The target is a peptidylprolyl isomerase from the Terrabacteria group.

Target sequence: MCIKPDKNYTATLYTTQGNITIKLHPEYAPVTVNNFVVLAANGYYNGITFWDAPDWEIQGGDPLGNGRGGPGYTLPEEKTNGLKWDPGSVGMARIPGGPVNGSQFFITKLPWPGAGPTAAYNYFGEVTGGLLDHVAAITPGDRINTITITVS

Starting nanobody binder, numbered sequentially along the chain: QVQLQESGGGLVQPGGSLRLSCAASGFIDGGDLLNWVRQAPGEGREWVSSIFADGTDTYYADSVKGRFTIARDNVKNTLYLLMDSLKSDDTAVYYCARSKGLVGFGEGSISSWGQGTQVTVSS

Structure prediction before any mutation:
């Protein structure tokens, strides 16, 4: 694992609707954040679309662009008891009650009750810039041009 | 509106086999995920297996991998769970469930549940 718990990690998504800045939370989901940073730094997300954008969230990170793809591996569940899914929360998609997708993520646009007792989502980031404009403007087919990771 | 109805449960000896069916009424998008979930007495629900509704990409819990097979019949609009080498630990009510992809509102992404069918493996 290359993520250091005493460092701050910020992802800037350069999208077709403008930049989205996400503060990553390795203290909540260290395996998930490490995986996201590795994929982003290696250009895995470059050109990948947001394939769905209902009123309450946007979904992306699927190389197939249809909700069914991933990197060929899954992640373990990383529960974070007591966290609230305020607008701008970032989590990983998953089979309900089953394995966590290795690359597909979502960003909430509305307060979200989160998982029930049988399906928790790995909460790994929060939007700190672009929520009310750039995230809100995303529609299916908008894409990530590139992601940069800033360590401080 | 999708309605789901499980059948095929019953009493079986260890090492035996059963086939569960889940008949669906209403439209199921090929991109929907169809799931088998089970609940043993006094326990929470445990995910068992999933398949995308177009019959591709299957997933299994480690506890059933190699023993259970999930299958989809698009013509009959039916989901199956073929259970071989049954163990007493497999005793549970088995539910089929439909989810609208990998992210959902409420109890994860699950949007429809069946009524359940009892499987009892008696040792």

All structures and binding effects here are predicted by computation, not measured in a laboratory.

## Variant 1

The binder receives G30→L + F52→L + F105→W. G30 hydrogen-bonds through its backbone to target R68, F52 lies against that arginine, and F105 grazes target W56 and W112.

The combination is predicted to destabilize the complex, so the starting design remains the incumbent, the best so far. The variant has no reliable pose, so its contacts cannot explain why.

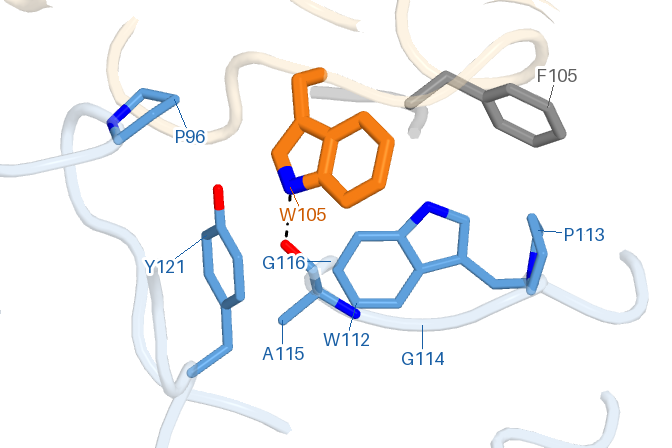
F105→W, with the old side chain gray, the new one orange, and target residues including W112, P113 and Y121 blue. Here and below, any dashes link polar atoms that lie close in one sampled model; the description keeps to bonds found in a majority of the models.

## Variant 2

F52→L + L102→R + G104→R reaches into CDR3. F52 contacts target R68. L102 rests against target A93, R94, I95 and N101, pairing backbones with R94, while G104's backbone bonds to target Y121.

The predicted effect is destabilizing. No dependable pose emerges, but two added positive charges may suit a site containing target R68 and R94 poorly.

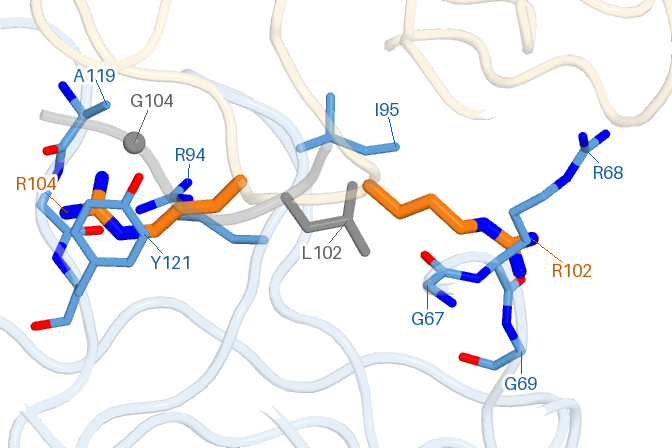
L102→R + G104→R laid onto the incumbent's pose, near target R68, R94 and Y121.

## Variant 3

In S50→I + G104→N + E107→D, the serine brushes target I95, the glycine bonds to target Y121, and the glutamate has no steady partner.

These mutations are predicted to destabilize the complex. The binder's placement is uncertain, leaving the cause open.

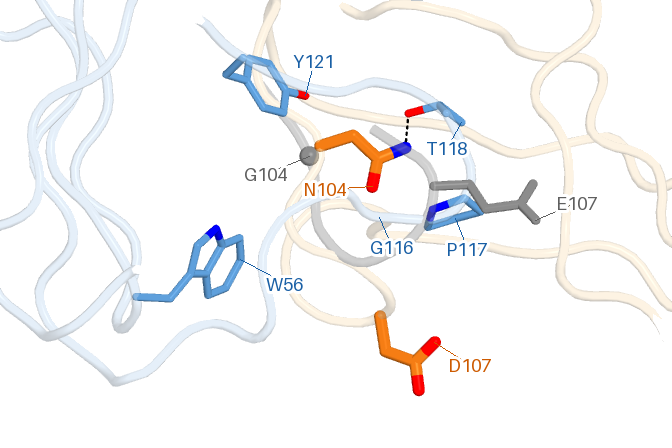
G104→N + E107→D, with target W56, T118 and Y121.

## Variant 4

Next comes L33→N + E107→D + G108→S. Of the original residues, only L33 has a steady contact, with target I95.

Destabilization is predicted, without a trustworthy pose. A polar amide may be a poor substitute for leucine beside isoleucine's hydrocarbon side chain.

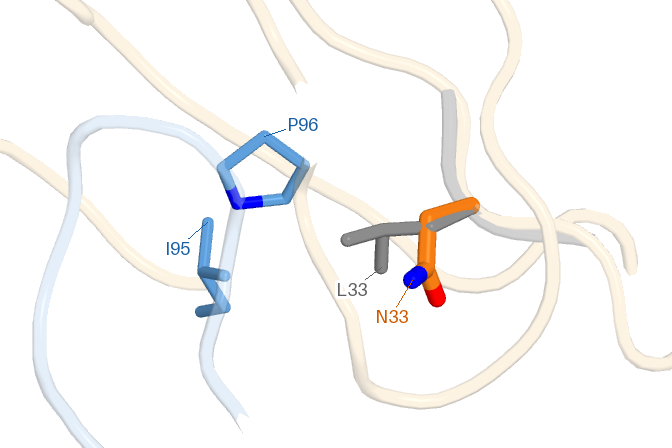
L33→N laid onto the incumbent's pose, beside target I95 and P96.

## Variant 5

L33→D + F52→W + S109→V alters the contacts with target I95 and R68, plus a serine that skims target P96 and Y121.

The complex is predicted to be destabilized. The pose is unresolved, though burying aspartate's charge against target I95 would plausibly be costly.

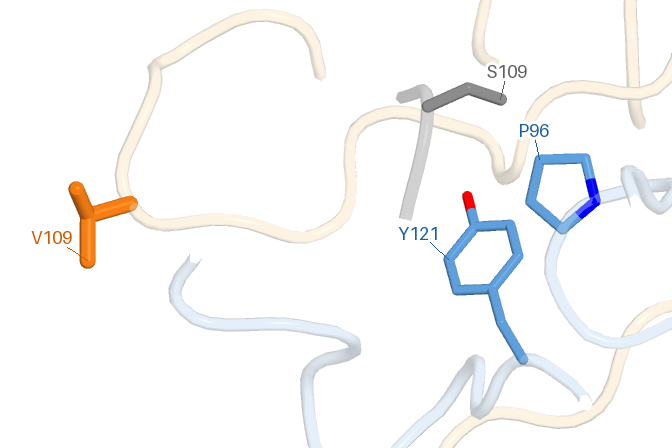
S109→V laid onto the incumbent's pose, with target P96 and Y121.

## Variant 6

L102→Y + V103→K replaces two hydrophobic neighbors. L102 sits against target A93, R94, I95 and N101, and V103 against target W56, Q59 and F106.

The pair is predicted to stabilize the complex, and this variant becomes the incumbent. Y102 keeps leucine's packing partners, and its backbone and G104's bond to target Q59. K103 lies along target W51, takes over the backbone pairing with target R94, and forms salt bridges with target D52 and E57. Lysine probably fits because it offers a hydrocarbon stem to the aromatic ring and a positive tip to the acids, although neither mutation is tested alone.

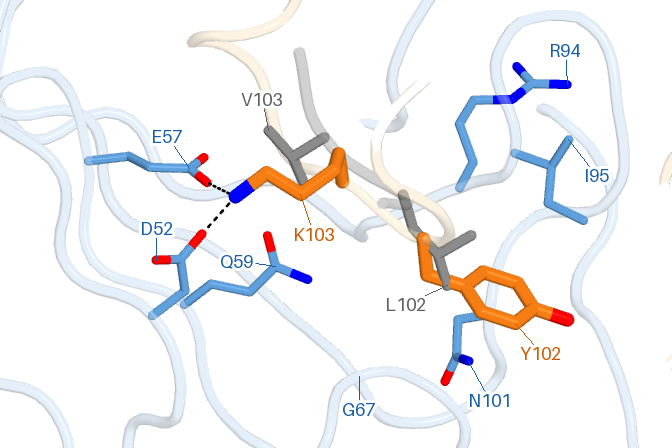
L102→Y + V103→K among target D52, E57, Q59 and R94.

## Variant 7

L33→F + D57→Q + G108→D follows. L33 contacts target I95, D57 only grazes target R68, and G108 has no regular partner.

The set is predicted to destabilize the complex. F33 still meets target I95, Q57 and D108 make no steady contact, and binder F105 gains target P113. These contacts do not explain the loss.

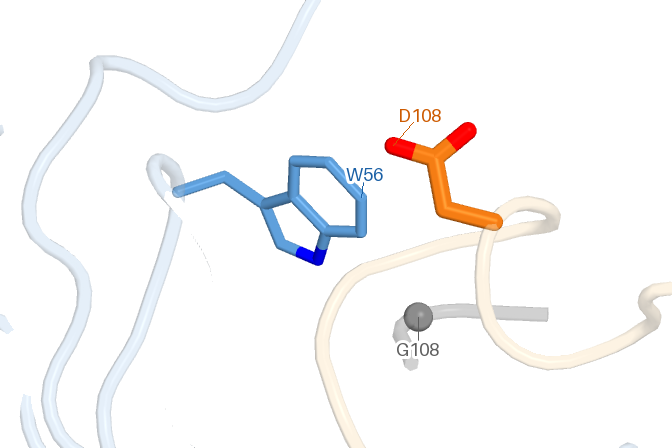
G108→D near target W56, with the old binder laid onto the new pose.

## Variant 8

In F52→E + D54→V + G104→S, F52 leans on target R68, D54 forms a salt bridge with it, and G104's backbone bonds to target Q59.

Strong destabilization is predicted, and no credible pose results. Removing both an aromatic face and an established charge partner from target R68 may be responsible.

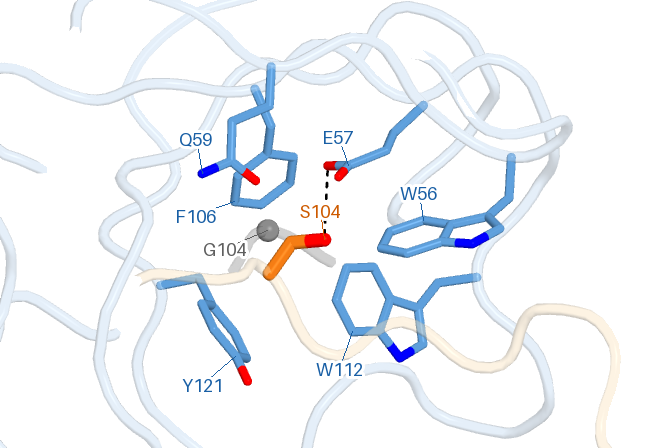
G104→S, with target W56, Q59, F106 and Y121.

## Variant 9

S50→V + Y102→R changes a light contact with target I95 and the tyrosine lying against target A93, R94, I95 and N101.

Together they are predicted to destabilize the complex greatly. The pose is uncertain, but both variants with arginine at binder position 102 lose, suggesting that positive charge is unwelcome beside target R94.

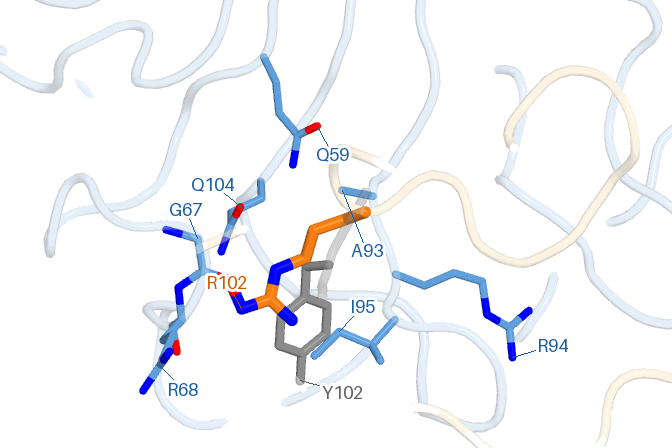
Y102→R amid target R68, A93, R94 and I95.

## Variant 10

Before G30→E + F105→Y, the incumbent's G30 just reaches target R68, and its F105 rests on target W85, T108 and W112.

Predicted stability is essentially unchanged, and the incumbent stays. E30 still only grazes the arginine, while Y105 meets target W112, P113 and Y121. Binder S50 settles against target I95, and Y102 loses target A93. The exchanges may simply cancel.

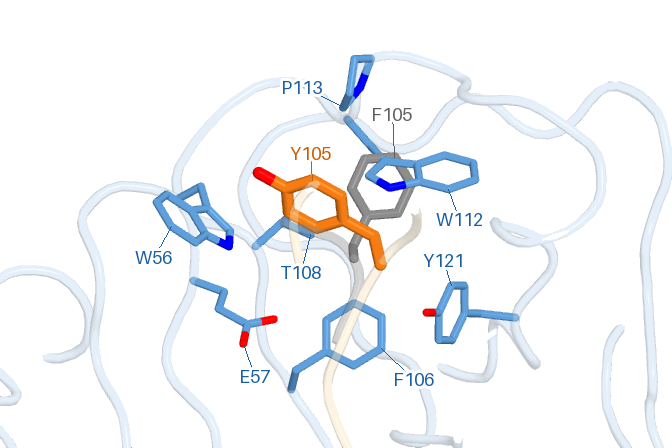
F105→Y, with target T108, W112, P113 and Y121.

## Variant 11

D57→R + S109→G changes two marginal contacts, with target R68 and P96 respectively.

This variant is predicted to destabilize the complex. G109 skims target P96 and Y121. R57 hydrogen-bonds to the backbone of target R68 but brings two positive charges close together, and their repulsion may outweigh the bond.

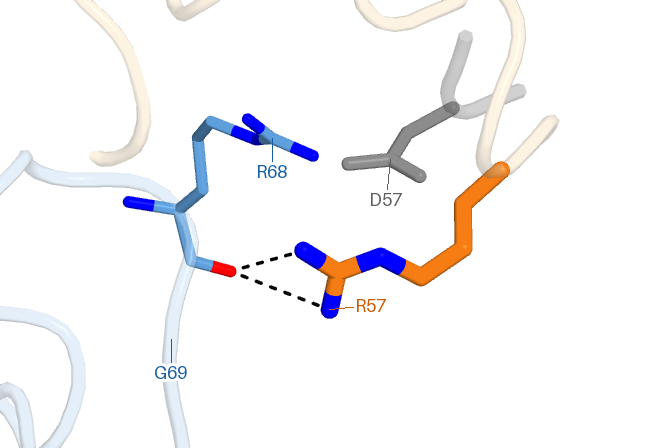
D57→R beside target R68 and G69.

## Variant 12

In G31→D + F52→W + T58→P, only F52 starts with a steady partner, target R68.

The mutations are predicted to stabilize the complex, and all three are carried forward. D31 hydrogen-bonds to target N66 and forms a salt bridge with R68, W52 keeps the arginine contact, and P58 has no steady partner. Binder K103 loses its salt bridges, while CDR3 gains contacts with target W51, W56 and P96. Fuller engagement of target R68 is a plausible reason. Tryptophan at binder position 52 also appears in variant 5, so it does not guarantee a gain.

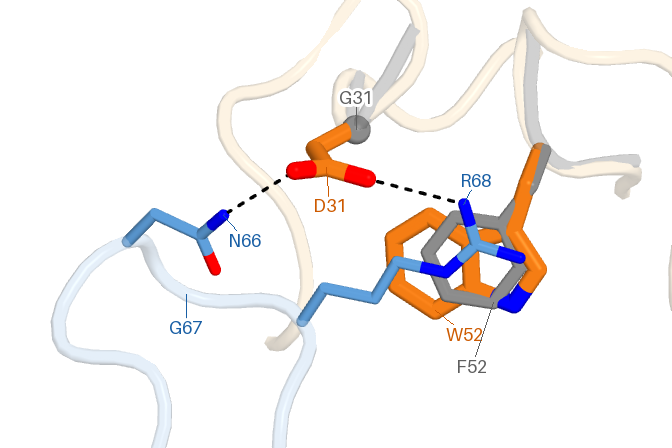
G31→D + F52→W near target N66, G67 and R68, with the old binder laid onto the new pose.

## Variant 13

D31→E + G101→L + G106→A enlarges three residues. D31 engages target N66 and R68, G101 brushes target G67, and G106 lightly touches target W56 and W112.

The prediction is severe destabilization, with no reliable pose. Glutamate may overshoot aspartate's partners, or the loop may not accommodate these replacements for its glycines.

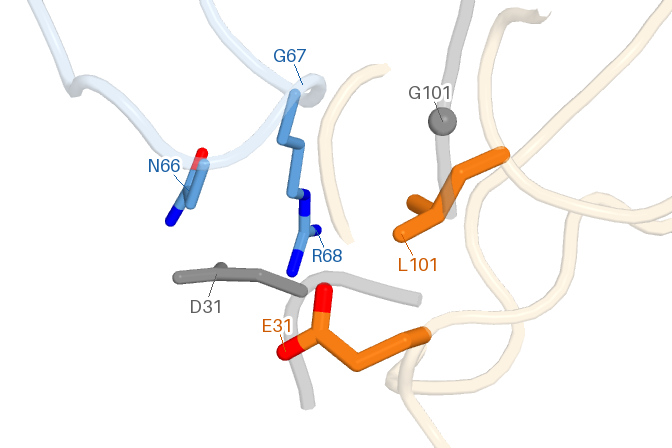
D31→E + G101→L, with target N66, G67 and R68.

## Variant 14

L33→V + Y102→M + G104→P revisits familiar positions. L33 touches target I95, Y102 covers target A93, R94, I95 and N101, and G104's backbone bonds to target Q59 and Y121.

Stabilization is predicted, giving a new incumbent with a shifted pose. V33 retains target I95, which binder W52 now also reaches. M102 releases that isoleucine but keeps its backbone bonds to target Q59 and G67. P104 trades glycine's hydrogen bonds for contact with target W56, F106, W112 and Y121. Its rigid, nonpolar ring plausibly suits this aromatic pocket better than the polar arginine, asparagine and serine tried earlier, though its contribution is not isolated.

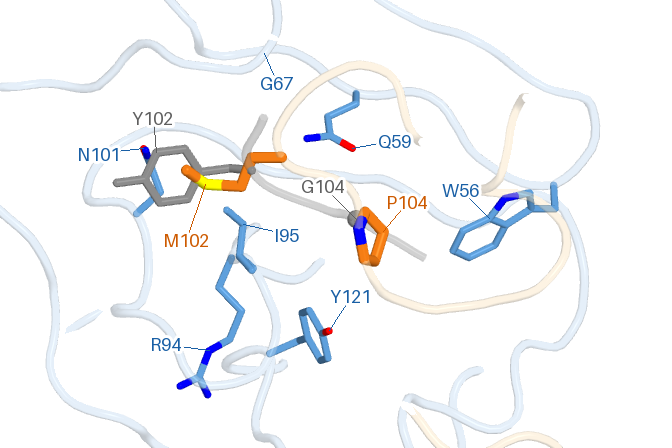
Y102→M + G104→P among target W56, Q59, R94 and Y121.

## Variant 15

G106→T + G108→P + I110→V lies farther along CDR3. G106 grazes target W112, G108's backbone bonds to target W56, and I110 has no lasting contact.

The trio is predicted to stabilize the complex and joins the incumbent. T106 rests against target W56 and P113, P108 also meets P113, and V110 has no steady partner. The added packing, perhaps with a stiffer loop, seems to outweigh a lost backbone bond between binder F105 and target W112.

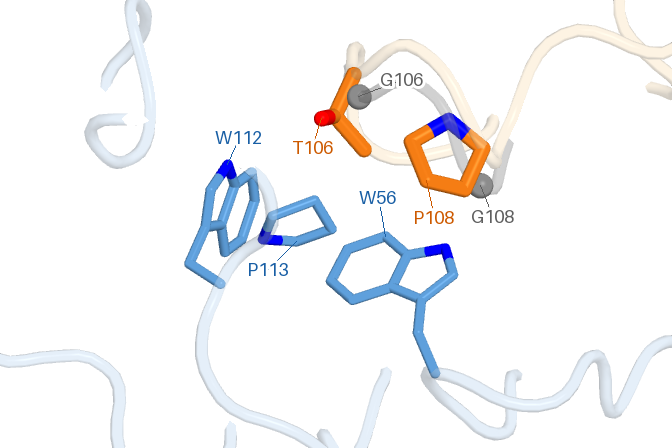
G106→T + G108→P, with target W56, W112 and P113.

## Variant 16

In W52→Y + K103→V + T106→G, W52 contacts target R68 and I95, and T106 contacts target W56 and P113. K103 lies along target W51 and, in this incumbent, again bridges to target D52 and E57.

These changes are predicted to destabilize the complex sharply. Y52 keeps both partners, but V103 retains only target W51, and G106 merely brushes target W112. Binder M102 loses its bond to target G67, and P108 leaves target P113. Lost charge pairing and looser loop packing probably both contribute.

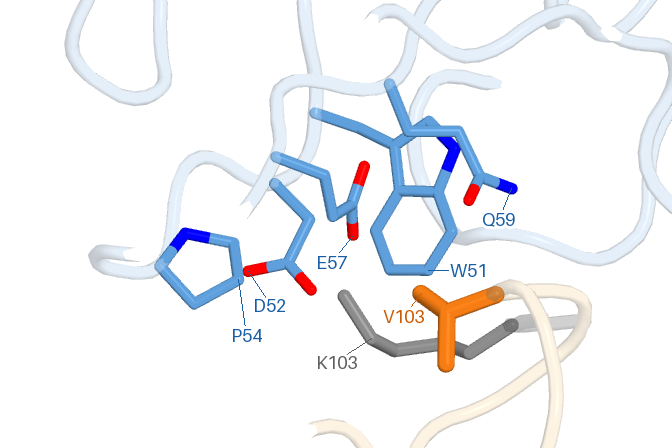
K103→V near target W51, D52 and E57.

## Variant 17

D31→H + T56→D + T106→D redistributes charge. D31 engages target N66 and R68, T56 hydrogen-bonds to that arginine, and T106 sits against target W56 and P113.

A large destabilization is predicted. H31 keeps the bond to target N66 but lacks the salt bridge, while D56 gains one to target R68. D106 turns to hydrogen-bond with target W112, and both it and binder P108 lose target P113. The new polar contacts apparently fail to repay these losses, perhaps because a carboxylate is costly to bury among aromatic rings.

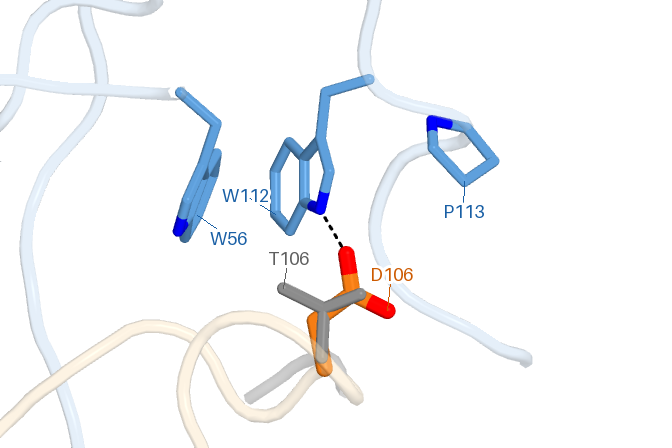
T106→D, with target W56, W112 and P113.

## What the target favors

The best design is variant 15, whose complex is predicted to be far more stable than the starting one. It carries G31→D + L33→V + F52→W + T58→P + L102→M + V103→K + G104→P + G106→T + G108→P + I110→V.

Final sequence: QVQLQESGGGLVQPGGSLRLSCAASGFIDGDDVLNWVRQAPGEGREWVSSIWADGTDPYYADSVKGRFTIARDNVKNTLYLLMDSLKSDDTAVYYCARSKGMKPFTEPSVSSWGQGTQVTVSS

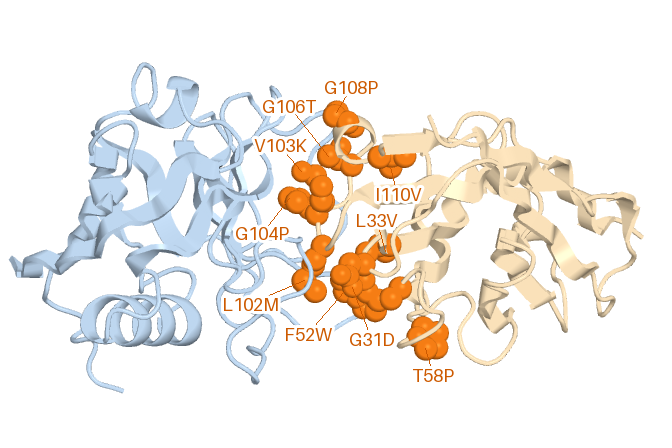
The final complex, with the target pale blue, the binder pale orange, and side chains that differ from the start as orange spheres.

Because the mutations come in groups, single-position preferences are inferences. In the binder's CDR3, the predictions favor an uncharged, largely hydrophobic residue at 102, lysine at 103 to reach target D52 and E57, and proline at 104 in the aromatic pocket. Threonine at 106 and proline at 108 extend the packing to target P113.

In CDR1 and CDR2, they favor surrounding target R68 with aspartates at 31 and 54, a hydrogen-bonding threonine at 56, and a large aromatic ring at 52. An aliphatic residue at 33, alongside binder Y59, covers target I95.

The predictions argue against arginine at binder positions 57 and 102, polar side chains at 33 and 104, aspartate at 106, and giving up the positive charge at 103.